# Fitting a nanobody to an SgcJ/EcaC family oxidoreductase

This site on a bacterial SgcJ/EcaC family oxidoreductase offers mostly nonpolar side chains and stretches of backbone, spread over a helix, strands and loops. The chemical problem is to cover that uneven surface closely, without crowding it or burying polar groups that have no partner.

Target sequence: MPAHRPEECDQLLFKTIDTGDLDAALELYEPDAVFVVAPGQVVTGHAAIREVLRGMLAAGGVGNIEGVTSVVSTDGSVAFTRTKGSATHAGPDGKPVTVEFHSVEVVRKQPDGTWRIAIDDPSGMGLA

Starting nanobody: EVQLVESGGGLVQAGGSLRLSCVASGITLSSMMQAWYRQPPGNERDWVATILMDVTFYADSVKGRFTVSRDNAKNTLYLQMNSLEPEDTATYYCWDMRYEIWGQGTLVTVSS

This is the structural model for those sequences.
């Protein structure tokens, strides 16, 4: 399912991972998209990103989106998005622990007017 | 207070093994992204390995020798280091994505 606004890239990504539709999730990424796996370290391309998405599905999905905002370039061709979310996991003592996360994605407008992720940084503003 | 505390470093002969631990307090490590880095004496901090949920990634120089893992019940990140080489000598640091924090480091010295 294609994204028609920058924010939909993240909204559809979470939905497609949660429903196990990894082919649809992967189509939200550009073929040469970059995924940040640590400060200063990336993996590139659909093959590597599929492995990340598979791991997210195996962990039970990515959690709940609480909000997505975007900042769009003046010519409307590129944007970044900020996704705020939360996940609840069993803590060390078995009690539920709710953790918050923030991610940043750079998304680009495609020739057909849809949007795809060019850079995915699940740590948000993380610098080493 | 949020902390990461590395341990398990020490002196080891080339070809040997060590397991590093990174115990987290004040945060829960599960289903998040953590990484190991190392800083050789007199050099910049280099990426070693990442665990993102249950997916792992490794620097080429350590593939097949190092394994990163996480024990959610103990809130602990591990780095199993096998077939150690003198070039692995460094202070090893763990890093957590959510709080963007580093531990104090644990020194690994591999003698030839």
């Amino acid at each position: 399912m294609p994204a028609h606004r920058p924010e939909e890239c993240d909204q559809l990504l979470f939905k497609t991972i949660d429903t196990g539709d990894l082919d649809a999730a992967l189509e939200l990424y550009e073929p040469d998209a970059v995924f940040v796996v640590a400060p200063g370290q990336v993996v590139t391309g659909h093959a590597a990103i599929r492995e990340v998405l598979r791991g997210m599905l195996a962990a039970g999905g990515v959690g709940n989106i609480e909000g997505v905002t975007s900042v769009v370039s003046t010519d409307g061709s590129v944007a970044f998005t900020r996704t705020k979310g939360s996940a609840t996991h069993a803590g060390p003592d078995g009690k539920p622990v709710t953790v918050e996360f923030h991610s940043v994605e750079v998304v680009r407008k495609q020739p057909d007017g849809t949007w795809r992720i060019a850079i995915d940084d699940p740590s948000g503003m993380g610098l080493a | 207070e949020v902390q990461l505390v590395e341990s398990g470093g020490g002196l080891v002969q080339a070809g040997g093994s060590l397991r590093l631990s990174c115990v987290a307090s004040g945060i829960t490590l599960s289903s998040m992204m953590q990484a190991w880095y190392r800083q050789p004496p007199g050099n910049e901090r280099d990426w070693v390995a990442t665990i993102l949920m249950d997916v792992t990634f490794y620097a080429d120089s350590v593939k097949g020798r190092f394994t990163v893992s996480r024990d959610n019940a103990k809130n602990t990140l591990y780095l199993q280091m096998n077939s150690l080489e003198p070039e692995d000598t460094a202070t090893y640091y763990c890093w957590d994505m959510r709080y963007e924090i580093w531990g104090q480091g644990t020194l690994v010295t591999v003698s030839s």

Residues are numbered sequentially along each chain, not by an antibody scheme. All structures here are predicted, and every binding outcome is computed from them rather than measured. Each variant is made from the parent, the best design so far, and compared with it. Changes always refer to the binder.

## CDR2 between helix and strands

The F57Y variant is predicted to engage the target less strongly than the parent. The binder's F57, in CDR2, rests on target V37, V43 and V52. Tyrosine keeps the strand valines but loses V52 on the helix, suggesting that its hydroxyl fits poorly in this nonpolar spot.

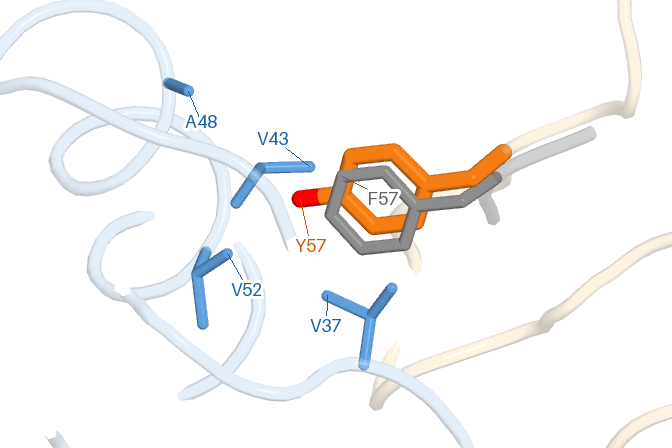
F57Y near target V37, V43, A48 and V52, with the old side chain gray, the new one orange and target residues blue. Here and below, any dashes link polar atoms that lie close in one sampled model; the discussion ignores those that don't recur across predictions.

Where L52S is made, predicted affinity falls sharply. The binder's L52 lies against target F35, whereas the serine variant cannot be placed reliably on the target. A small polar side chain probably cannot replace leucine's hydrophobic cover.

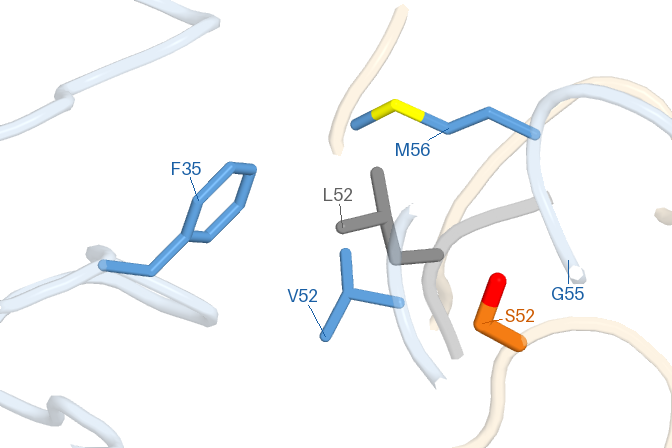
L52S with target F35, V52, G55 and M56.

The L52M variant is expected to bind about as tightly as the parent. Methionine holds on to target F35 and also reaches P122. Another sizeable nonpolar chain apparently serves, though the extra reach brings no benefit, and leucine stays.

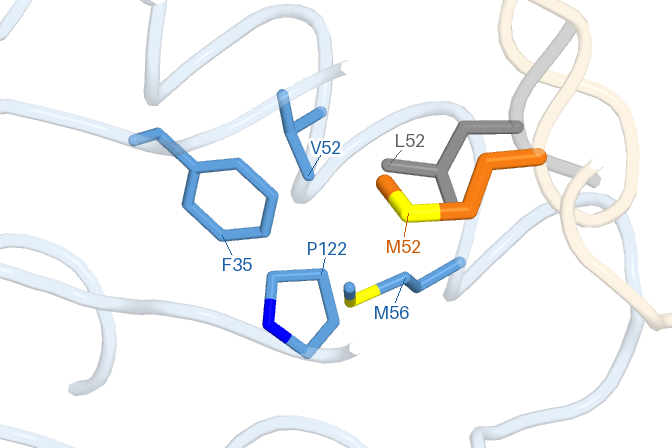
L52M with target F35, V52, M56 and P122.

The model estimates that T50S with V55Y greatly diminishes binding. In the parent, binder T50 touches target V37 and hydrogen-bonds to its backbone, while binder V55 sits on target E51 and G55. The variant has no dependable pose. Losing threonine's methyl group or pushing a ring against the helix could each be responsible.

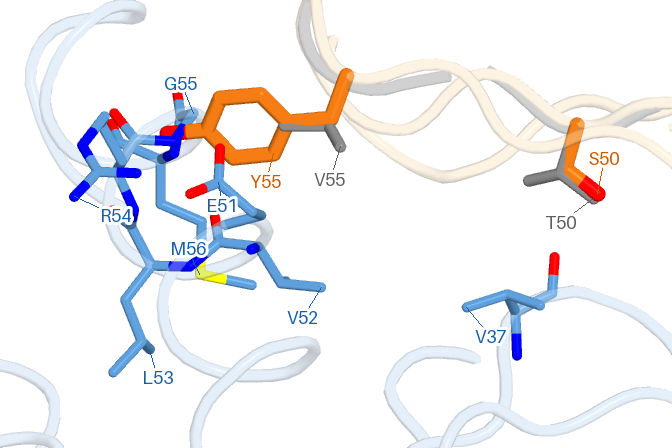
T50S and V55Y laid onto the parent's pose, with target V37 and E51 through M56.

V55A alone appears to leave predicted affinity higher. Alanine only grazes target E51, V52 and G55, but its neighbors gain: binder D54 meets target A58, and binder F57 meets target E51. Glycine leaves the helix backbone exposed, so a smaller residue opposite may let CDR2 settle closer. The V55A variant becomes the parent.

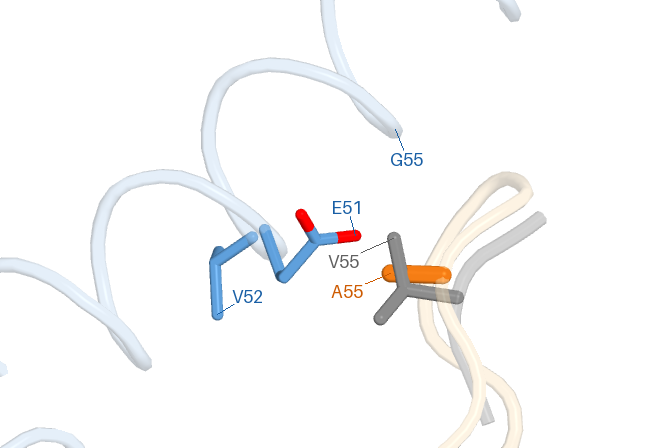
V55A with target E51, V52 and G55.

## CDR1 and the strands

Per the model, M32L probably leaves recognition of the target intact. In this parent, M32 of CDR1 only brushes target V99, and leucine sits more firmly against it. The exchange of one nonpolar chain for another earns nothing and is not kept.

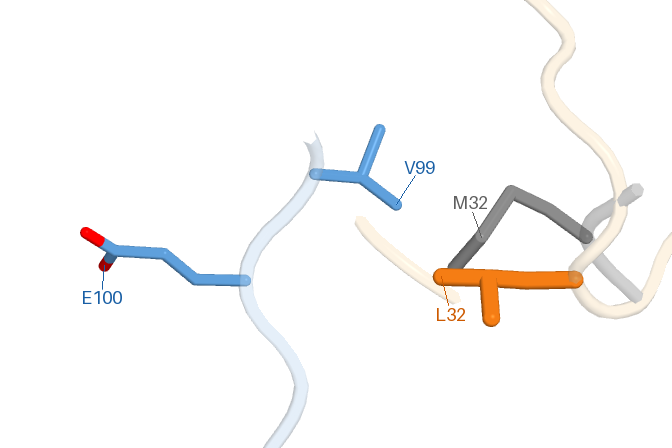
M32L with target V99 and E100.

The variant combining M32L and L52I is predicted to engage the target as strongly as the parent. Binder L32 now lies on target F101, and binder I52 retains target F35 while adding V52. Both positions remain hydrophobic, which may explain the tolerance. The parent stands.

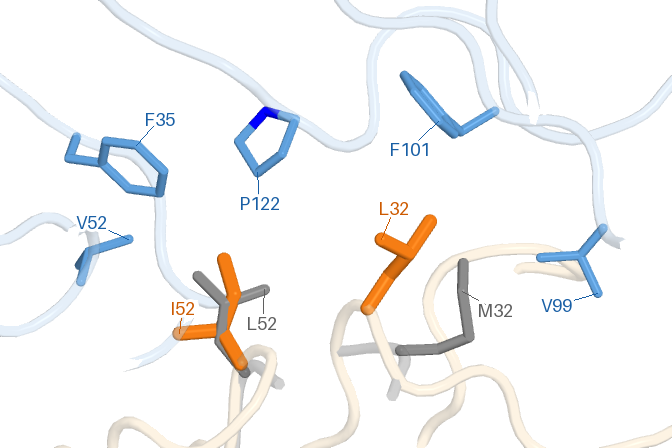
L52I and M32L with target F35, V52, V99, F101 and P122.

Where A35P is made, modelled affinity is preserved. The binder's A35, at the end of CDR1, scarcely reaches target A38. Proline makes proper contact, and binder M33 joins it there. Proline also restricts the backbone, which might offset the added packing. Alanine stays.

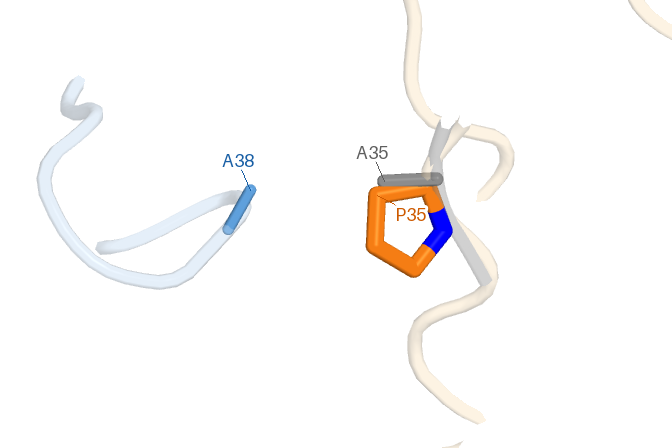
A35P with target A38.

## CDR2 along the helix

The A55M variant is predicted to bind far less tightly than the parent. Methionine presses on target E51 and G55, which alanine only skims. Meanwhile binder D54 loses target G55 and A58, and binder F57 loses target E51. A long side chain here seems to prop the loop away from the helix.

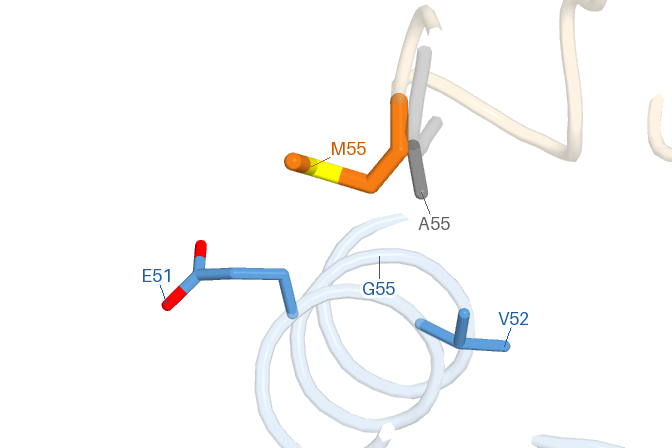
A55M with target E51, V52 and G55.

The model estimates that M53G boosts binding. Binder M53 covers target M56, A59 and V62, while glycine makes only faint contact with G55 and A59. The loop rearranges: binder L52 moves from target F35 to G55 and M56, and binder D54 trades its packing on target G55 and A58 for a salt bridge with target R54. Less bulk and a freer backbone plausibly permit this fit. M53G joins V55A in the new parent.

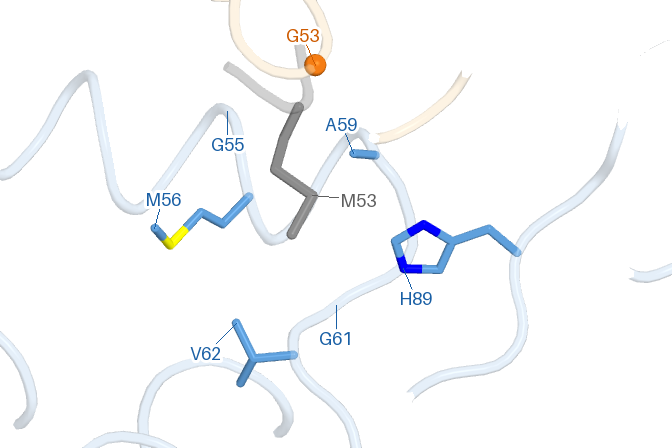
M53G with target G55, M56, A59, G61, V62 and H89.

It would seem that F57W leaves predicted affinity where it was. Tryptophan keeps target E51 and V52 but gives up V43. Elsewhere, binder L52 reaches target V52, and binder R98 meets target F101 and hydrogen-bonds to the backbone of V62. The larger ring is accommodated without a net gain, so phenylalanine remains.

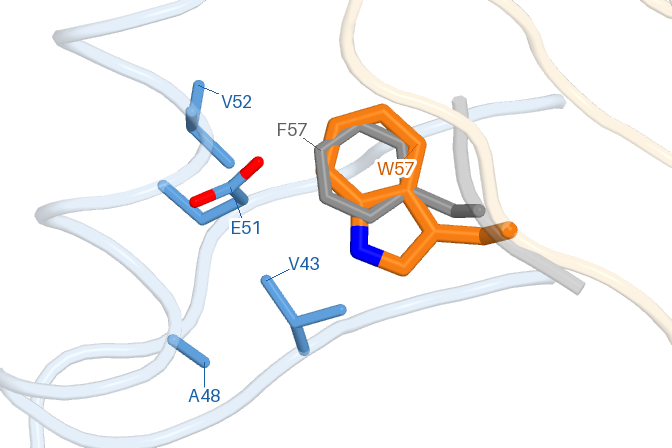
F57W with target V43, A48, E51 and V52.

Per the model, L52D probably impairs recognition of the target. Leucine covers target G55 and M56; aspartate keeps G55 and hydrogen-bonds to the backbone of M56. Binder R98 and Y99 pick up target F101 and V99, respectively, while binder T28 loses target P92. The cost of stripping water from a carboxylate likely outweighs the new bond.

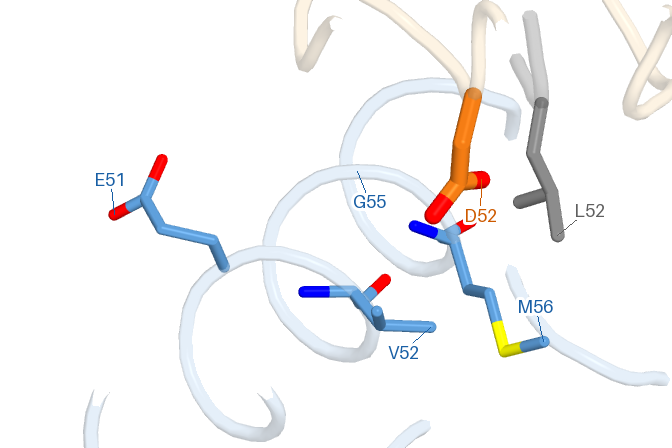
L52D with target E51, V52, G55 and M56.

## The rim and the center of the interface

The T28Y variant is expected to engage the target as strongly as the parent. At this CDR1 position, threonine and tyrosine both lie against target P92 and V97, and binder A55 now settles on target E51. The ring finds no new partner, and the change is dropped.

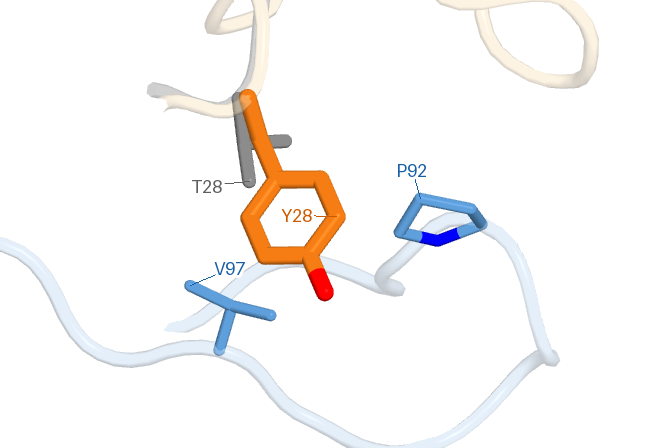
T28Y with target P92 and V97.

Where F57T is made, computed affinity drops steeply. The binder's phenylalanine spans target V43, E51 and V52, but threonine only brushes V37 and V43. Binder A55 gains target E51 without making up the loss. Threonine is probably too short to bridge strand and helix.

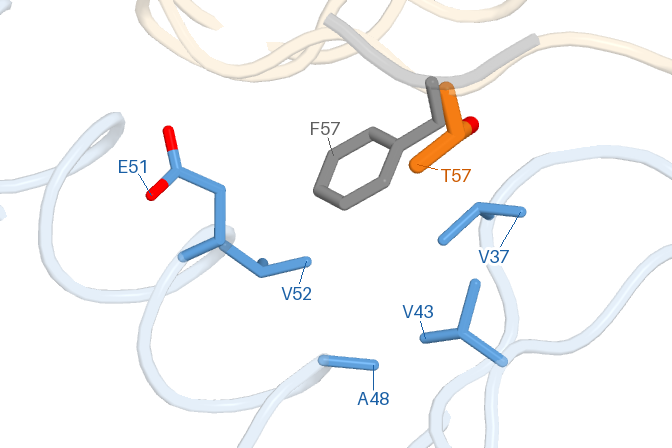
F57T with target V37, V43, A48, E51 and V52.

The variant with L52F and Y99R is predicted to bind about as tightly as the parent. Binder F52 spreads over target F35, V52, M56 and P122. In CDR3, arginine grazes target A128, where tyrosine has no stable contact. Binder D54 adds a backbone hydrogen bond to target G55, and binder M33 and A55 gain packing, though binder T28 leaves target P92. The contacts do not explain why this richer interface does no better, and neither change is kept.

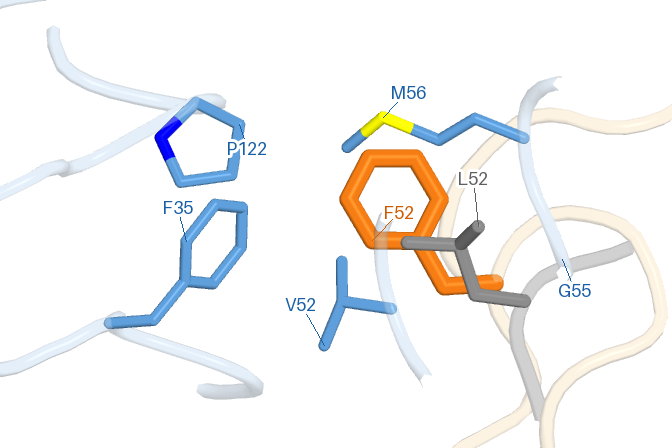
L52F with target F35, V52, G55, M56 and P122.

The model estimates that M33I does not change binding. Binder M33, in CDR1, rests on target V37, whereas the shorter, branched isoleucine only skims V37 and P122. Binder R98 gains target F101, perhaps compensating. Methionine is retained.

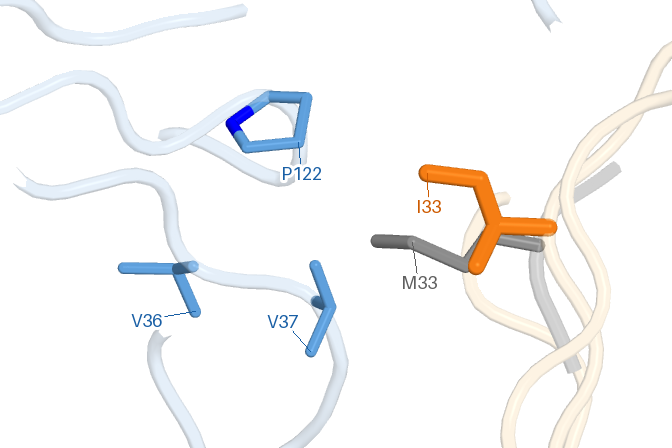
M33I with target V36, V37 and P122.

L29Y together with L52I appears to leave predicted affinity higher. In CDR1, L29 has no lasting contact, and tyrosine lightly touches target G91 and P92. Binder I52 keeps target G55 and M56 and adds V52, while binder M32 gains target M56 and binder M97 gains target F101. Closer nonpolar packing is a plausible cause, but neither change is tested alone, so the credit belongs to the pair. Both are kept.

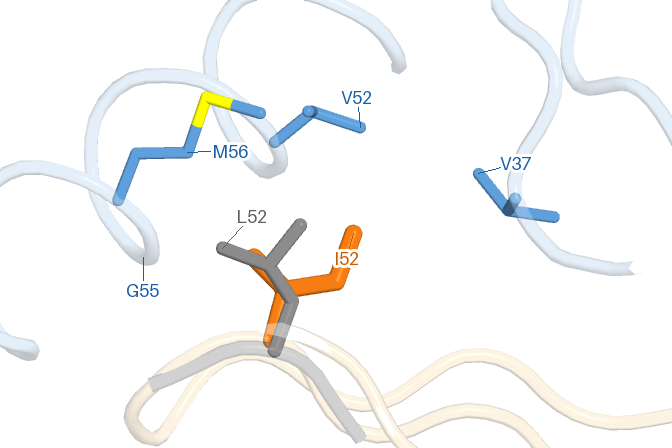
L52I with target V37, V52, G55 and M56.

## The whole interface

The best design carries L29Y, L52I, M53G and V55A. It has a confidently modelled interface and is predicted to bind far better than the starting nanobody.

Final sequence: EVQLVESGGGLVQAGGSLRLSCVASGITYSSMMQAWYRQPPGNERDWVATIIGDATFYADSVKGRFTVSRDNAKNTLYLQMNSLEPEDTATYYCWDMRYEIWGQGTLVTVSS

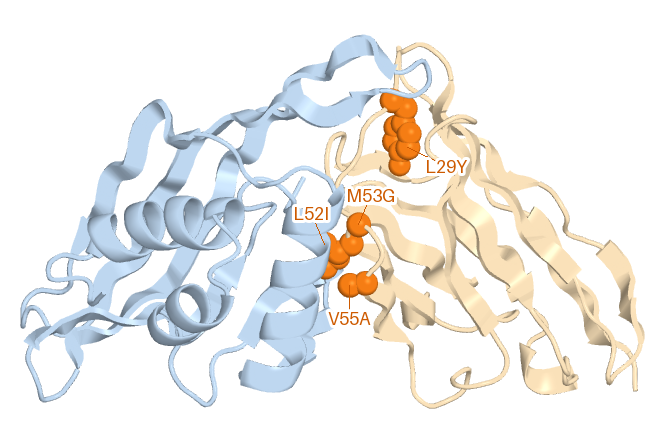
The final complex, with the target pale blue, the binder pale orange and side chains that differ from the start as orange spheres.

The predictions favor a CDR2 that lies close to the target's helix, with substantial hydrophobic residues at binder positions 52 and 57 and small ones between them. Position 52 takes isoleucine in the best design, covering target V52, G55 and M56, and tolerates other large nonpolar chains. Position 57 favors phenylalanine or tryptophan. Glycine suits position 53 and alanine suits 55, with binder D54 pairing with target R54.

Around this center, binder T50 and Y37 hydrogen-bond to the backbone of target V37 and P39, respectively. Binder W95 and W102 also cover target P39, and binder M32, M33 and M97 supply nonpolar contact around target F101 and P122. Most of these supports are untested individually. The changes tried at binder positions 28, 32, 33 and 35 make little predicted difference.

The predictions argue against serine or aspartate at binder position 52, tyrosine or threonine at 57, and bulk at 55. They favor side chains that let the whole loop fit, even when those side chains touch little of the target themselves.